The target is a mammalian subunit of cytochrome c oxidase, the last enzyme of the mitochondrial respiratory chain. The site of interest spans a helical surface and its neighboring loops, and the binder is a 94-residue minibinder. All structures and binding outcomes described here are computer predictions rather than measurements.

Target sequence: LLESAMSNYSTPPFDPRFPNQNQTRNCYQNFLDFHRCTKIMKRRGKDSSPCDYYRKVYHSLCPLSWVQRWTDQIREGTFPGKI

Starting binder sequence: GPLSVEELVAQVEDPDLRELLEILVRMARHNEDTKQIMRAQAELFEAAEDEEELESIVYMAQGPLGLEPPPFSFEDLKQFAKIFVRVQAALEAQ

Structure prediction before any mutation:
């Protein structure tokens, strides 16, 4: 039963860019992609709703504490990823 | 008549960008999440105006399994963006 619950976590909709065993990279990449997407759309005066897919993925995959830390780092200018 | 998805993809001159698009098309035919990614990326390509923005969108399309992509020229990025938008539209029409 516990293995089934963990297995349910490990079988999200298939995305060929992200094998299941790389969920940490999947989480991080979608966090980056959300912020890259919104930066471009806002800069060009466009509605950011197309970026919501990336938000949904990282909210599903990432621990809340990681998201909070990375968001704080972006706000503070200390985030190490290129956005 | 209008070009097929495969004919549009073949117009991408850069072989690495062409392969990326071929992979995305193949997966989008059977994977709704890939279709949603391509919709978002088409909107981004339509909004983008400069080389840095186009590069960023290509990095997003390659995903975390991609190593740093080879540098692409601005001309190759512009061509890819135009073809990508047409391919995404053609896929939605199916």
């Amino acid at each position: 039963l516990l293995e089934s619950a963990m297995s349910n976590y490990s079988t999200p909709p298939f995305d060929p860019r992200f094998p299941n065993q790389n969920q940490t990279r999947n989480c991080y990449q979608n966090f980056l992609d959300f912020h890259r997407c919104t930066k471009i759309m806002k800069r060009r005066g466009k509605d950011s709703s197309p970026c919501d897919y990336y938000r949904k993925v990282y909210h599903s995959l990432c621990p809340l504490s990681w998201v909070q830390r990375w968001t704080d780092q972006i706000r503070e200018g200390t985030f190490p990823g290129k956005i | 008549g209008p070009l097929s998805v495969e004919e549009l993809v073949a117009q991408v001159e850069d072989p690495d960008l062409r392969e990326l698009l071929e992979i995305l098309v193949r997966m989008a035919r059977h994977n709704e999440d890939t279709k949603q990614i391509m919709r978002a990326q088409a909107e981004l390509f339509e909004a983008a105006e400069d080389e840095e923005e186009l590069e960023s969108i290509v990095y997003m399309a390659q995903g975390p399994l991609g190593l740093e992509p080879p540098p692409f020229s601005f001309e190759d990025l512009k061509q890819f963006a135009k073809i990508f938008v047409r391919v995404q539209a053609a896929l939605e029409a199916q």

The site includes the target's loop from F14 to F18, a helical stretch from R25 to R44, and P50, Y53 and Y54 on another helix. Each mutant is compared with the parent sequence, meaning the best design up to that point.

## M60D

In binder helix 4, M60 rests against target D33, R36 and Y54 and makes a backbone hydrogen bond to R17. What happens when it becomes aspartate?

The mutant is predicted to bind far worse and is set aside. No reliable pose emerges, but a short, charged side chain probably cannot replace methionine's packing, and it may repel target D33.

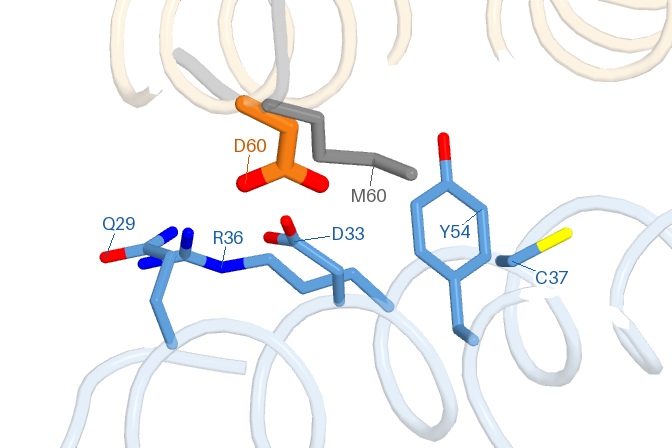
M60D laid onto the parent's pose near target D33, R36 and Y54, with the old side chain gray, the new one orange and target residues blue. These views use one predicted model apiece and draw its polar contacts as dashes; some don't hold up in repeat predictions, and the text doesn't count them.

## P64R

Binder loop residue P64 touches target R17, F18, R25 and Q29, with a backbone hydrogen bond to R25. How does arginine compare?

The calculation favors it, and P64R enters the parent sequence. The arginine lies against target Q29 and Y54, hydrogen-bonds to N30 and forms a salt bridge with D33, while binder G63 takes over the backbone bond to R25. These gains seem to outweigh the loss of binder M27's contact with target P16 and M60's bond to target R17.

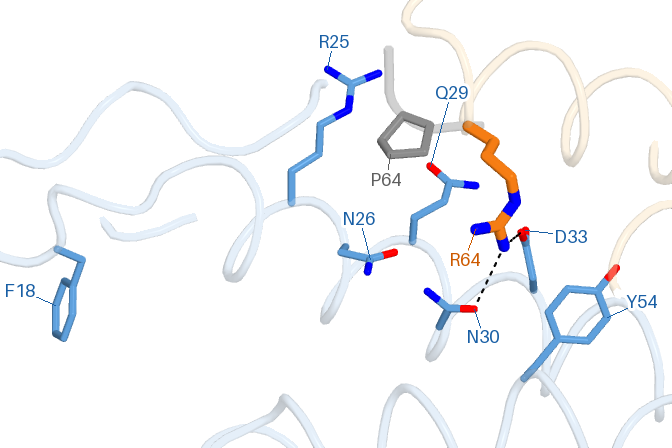
P64R with target R25, Q29, N30, D33 and Y54.

## L44F

L44, in binder helix 3, nestles against target C37, I40 and M41. What does phenylalanine do here?

It makes a far poorer predicted binder, so leucine stays. The complex cannot be modelled with confidence. Both residues are hydrophobic, which points to shape: the larger, rigid ring may not fit this patch.

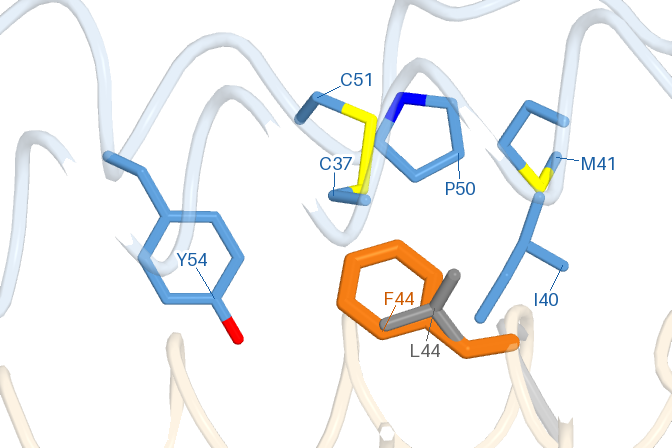
L44F laid onto the parent's pose beside target C37, I40 and M41.

## E49W

Binder loop residue E49 lies against target R44 and forms a salt bridge with it. How does tryptophan fare in its place?

This mutant is inferior by the score and is dropped. Tryptophan still touches target R44, but the salt bridge is gone, suggesting that contact alone does not replace charge pairing.

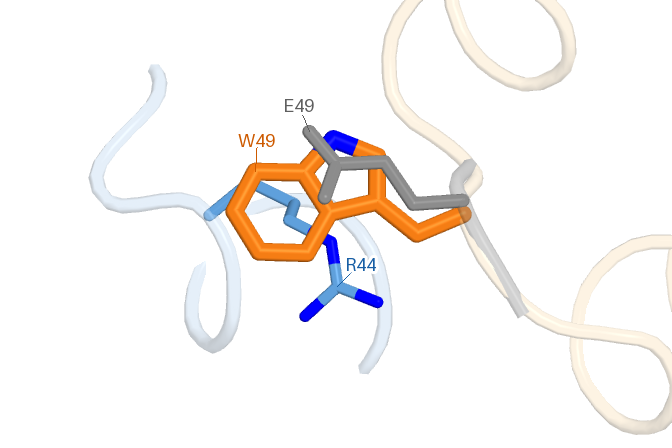
E49W beside target R44.

## E53Y

From binder helix 4, E53 contacts target I40 and R43 and forms salt bridges with R43 and R44. What follows from substituting tyrosine?

The substitution is predicted to be harmful, and E53 remains. The binder adopts a different pose, with the tyrosine against target R36 and I40. Losing the negative charge probably loosens its hold on target R43 and R44.

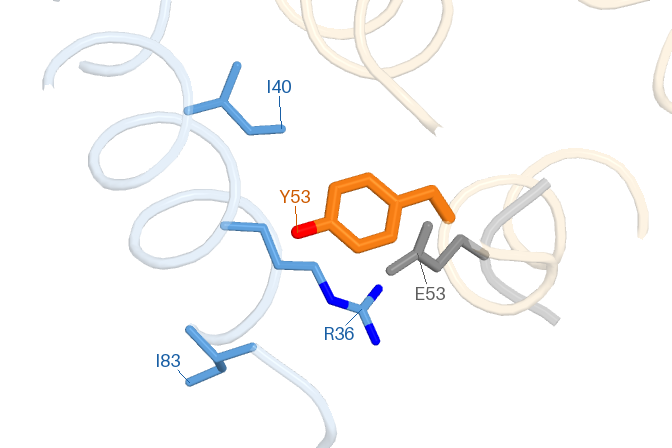
E53Y near target R36 and I40, with the old binder laid onto the new pose.

## E43A

E43, in binder helix 3, touches target P50. Does trimming it to alanine matter?

The mutant is predicted to bind better and becomes the parent sequence. Alanine keeps the P50 contact, while binder A47 loses touch with target K46 and G63 loses its bond to target R25. The contacts do not explain the gain, though a small nonpolar group may suit the proline ring better than an acid does.

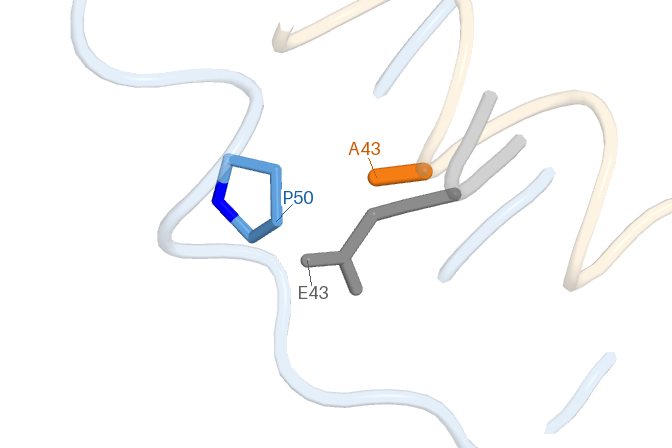
E43A beside target P50.

## I57N

I57, in binder helix 4, leans on target I40. What is the effect of asparagine?

The calculation strongly disfavors it and yields no trustworthy pose, so isoleucine is retained. A polar amide is probably a poor partner for target I40, whose side chain cannot replace the hydrogen bonds that the amide makes with water.

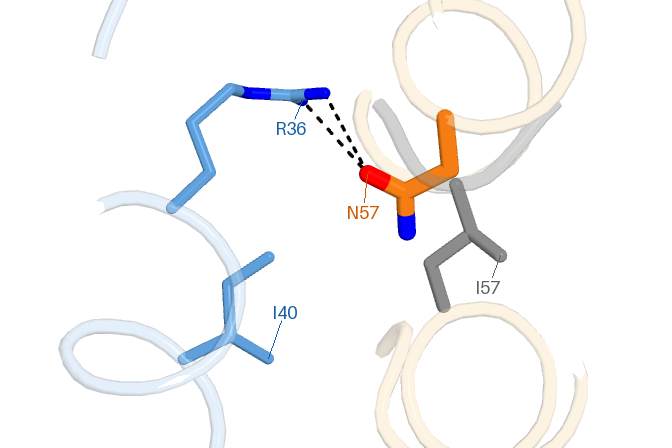
I57N with target R36 and I40.

## A47E

A47, in binder helix 3, sits against target M41. How does a glutamate there affect the design?

The mutant is far inferior by the score and is not kept. Glutamate does form a salt bridge with target K46, but the pose shifts. Binder E49 and D50 lose their salt bridges to target R44, although D50 picks up R43 and binder L44 gains a backbone hydrogen bond to R44. The larger side chain appears to disrupt more than it adds.

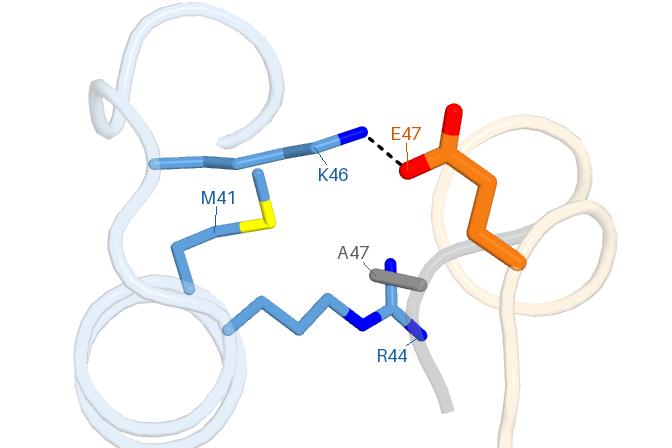
A47E among target M41, R44 and K46.

## D50L

Binder loop residue D50 forms a salt bridge with target R44. What if it is leucine instead?

The result is a poorer predicted binder, so aspartate stays. Leucine only grazes target R43 and R44 in a shifted pose. A new salt bridge from binder E52 to target R43 apparently does not make up for the missing acid.

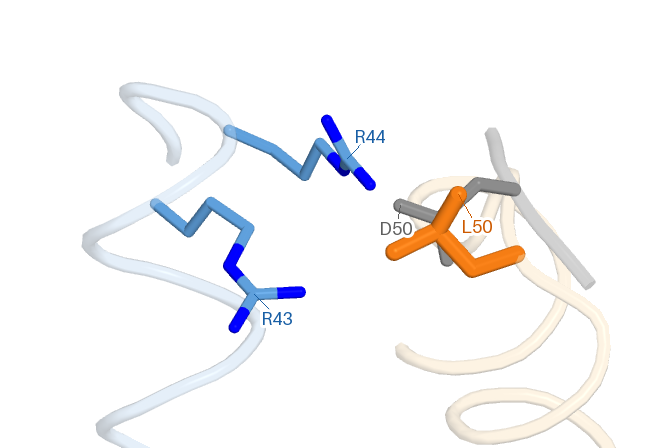
D50L with target R43 and R44.

## E53K

Binder E53 still touches target I40 and pairs with R43 and R44. How does lysine perform at this helix 4 position?

It is predicted to be very harmful, and the parent sequence stands. No dependable pose is found. Like tyrosine, lysine removes the acid, but it also brings a positive charge toward the target's arginines, which could explain the larger penalty.

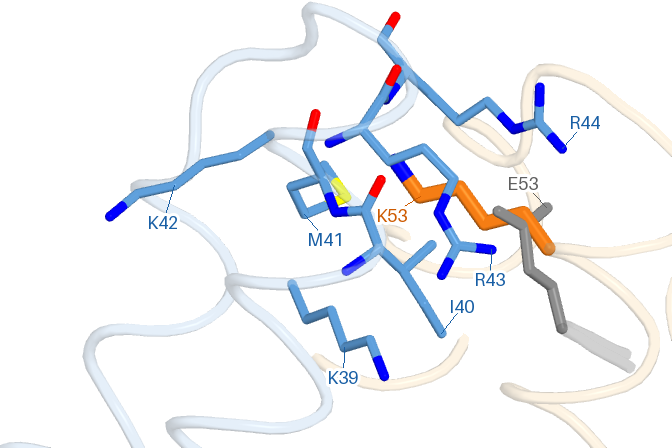
E53K laid onto the parent's pose near target I40, R43 and R44.

## Y59D

Y59, in binder helix 4, has no consistent contact with the target. Does changing it to aspartate make a difference?

The mutant is superior by the score, and Y59D is carried forward. In a shifted pose, aspartate lies against target R36 and forms a salt bridge with it. Binder S56 also hydrogen-bonds to that arginine, and binder D50 gains a salt bridge to target R43. Giving R36 an acidic partner is the likely benefit.

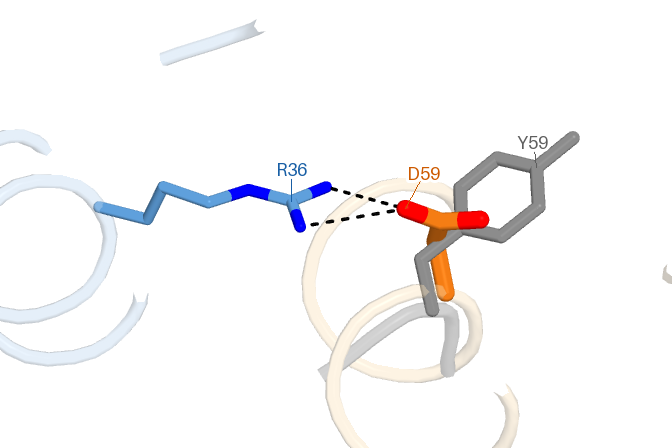
Y59D beside target R36, with the old binder laid onto the new pose.

## I23K

I23, in binder helix 2, touches L2 near the target's N-terminus. What does lysine bring?

It gives a better predicted binder and joins the parent sequence, despite making no lasting target contact itself. The pose shifts: binder M27 again meets target P16, and M60 regains its backbone bond to target R17 and reaches C37. Hydrogen bonds from binder S56 to target R36 and from R64 to target N30 disappear. The benefit seems indirect, and the contacts leave its cause unclear.

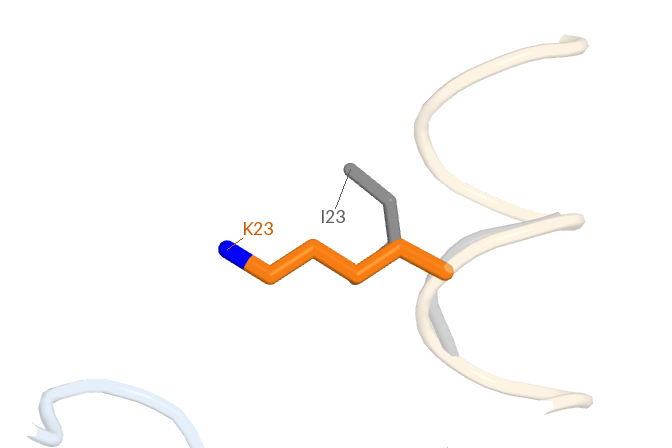
I23K with the old binder laid onto the new pose and no target residue close enough to draw.

## I37R

I37, in binder helix 3, contacts target P16, R17 and Y53. How is arginine received?

The substitution is predicted to be harmless but no real help, so it is not adopted. Arginine forms a salt bridge with target D15 and both touches and hydrogen-bonds to Y53, yet it sits near the positive charge of target R17. The gains and the repulsion may roughly cancel.

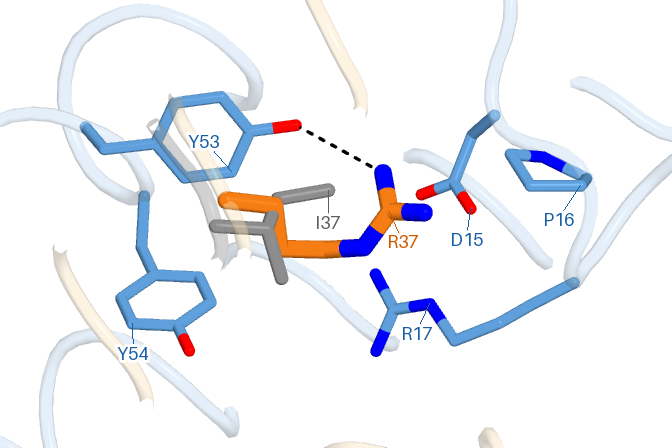
I37R with target D15, P16, R17 and Y53.

## I57V

Binder I57 still rests on target I40. What happens with valine, one carbon smaller?

The mutant is predicted to bind about as well, and the parent sequence is unchanged. Valine only brushes target I40, while binder E53 gains packing against target R43. Set beside I57N, this suggests that nonpolar character matters more here than exact size.

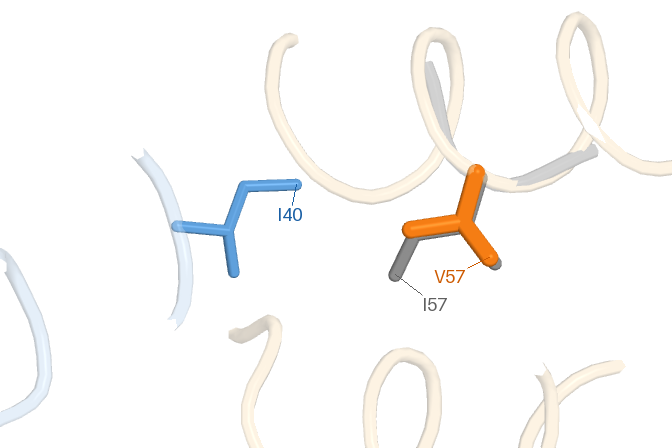
I57V beside target I40.

## N31M

Binder loop residue N31 lies against target P16. How does methionine do in its place?

It is heavily disfavored by the calculation, so asparagine remains. Methionine finds no stable contact, and the pose shifts. Binder M27 loses target P16, and M60 loses target R17 and C37, despite gains between binder R39 and target P50 and between R64 and target N30 and D33. Asparagine may support a loop shape that positions the neighboring helices.

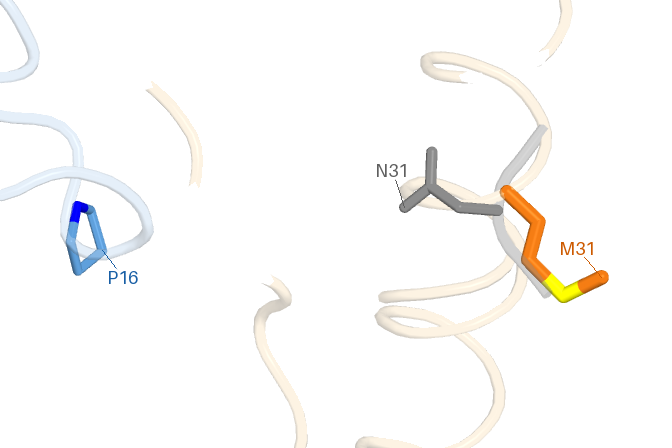
N31M near target P16.

## M60F

Binder M60 now touches target D33, R36, C37 and Y54, with a backbone hydrogen bond to R17. What comes of substituting phenylalanine?

The mutant is predicted to bind much worse, and methionine is kept. The ring contacts only target R36, and binder R64 loses a backbone hydrogen bond to that residue. Together with M60D, this suggests a need for a side chain that is both nonpolar and flexible.

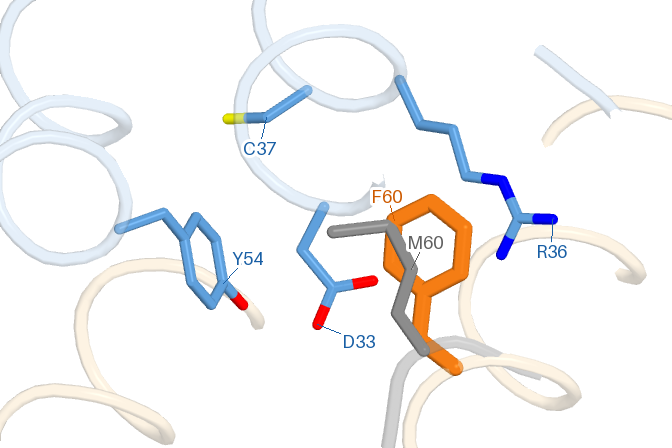
M60F with target D33, R36, C37 and Y54.

## What the target wants

The best design combines P64R, E43A, Y59D and I23K. It is predicted to bind far better than the start, with a confidently modelled interface.

Final binder sequence: GPLSVEELVAQVEDPDLRELLEKLVRMARHNEDTKQIMRAQAALFEAAEDEEELESIVDMAQGRLGLEPPPFSFEDLKQFAKIFVRVQAALEAQ

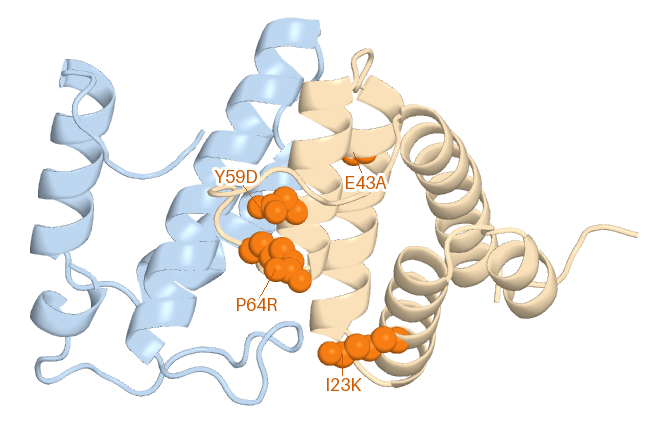
The final complex, with the target pale blue, the binder pale orange and the side chains that differ from the start as orange spheres.

The predictions favor a closely fitted nonpolar center: binder L44 against target C37, I40 and M41, a flexible M60 reaching target C37 and Y54, and isoleucine or valine at binder position 57. Alanine suits binder positions 43 and 47, beside target P50 and M41.

Around that center, they favor acids facing the target's arginines, with binder E49, D50 and E53 at the R43 and R44 patch and binder D59 at R36. They also favor keeping binder N31 against target P16, along with lysine at binder position 23 and arginine at 64. In the final model, R64 makes backbone hydrogen bonds to target Q29 and R36, so its earlier salt bridge may not be essential.

The predictions argue against phenylalanine at binder positions 44 and 60, aspartate at 60, asparagine at 57, glutamate at 47 and methionine at 31. They also disfavor giving up the acids at 49, 50 and 53, especially by reversing the charge at 53.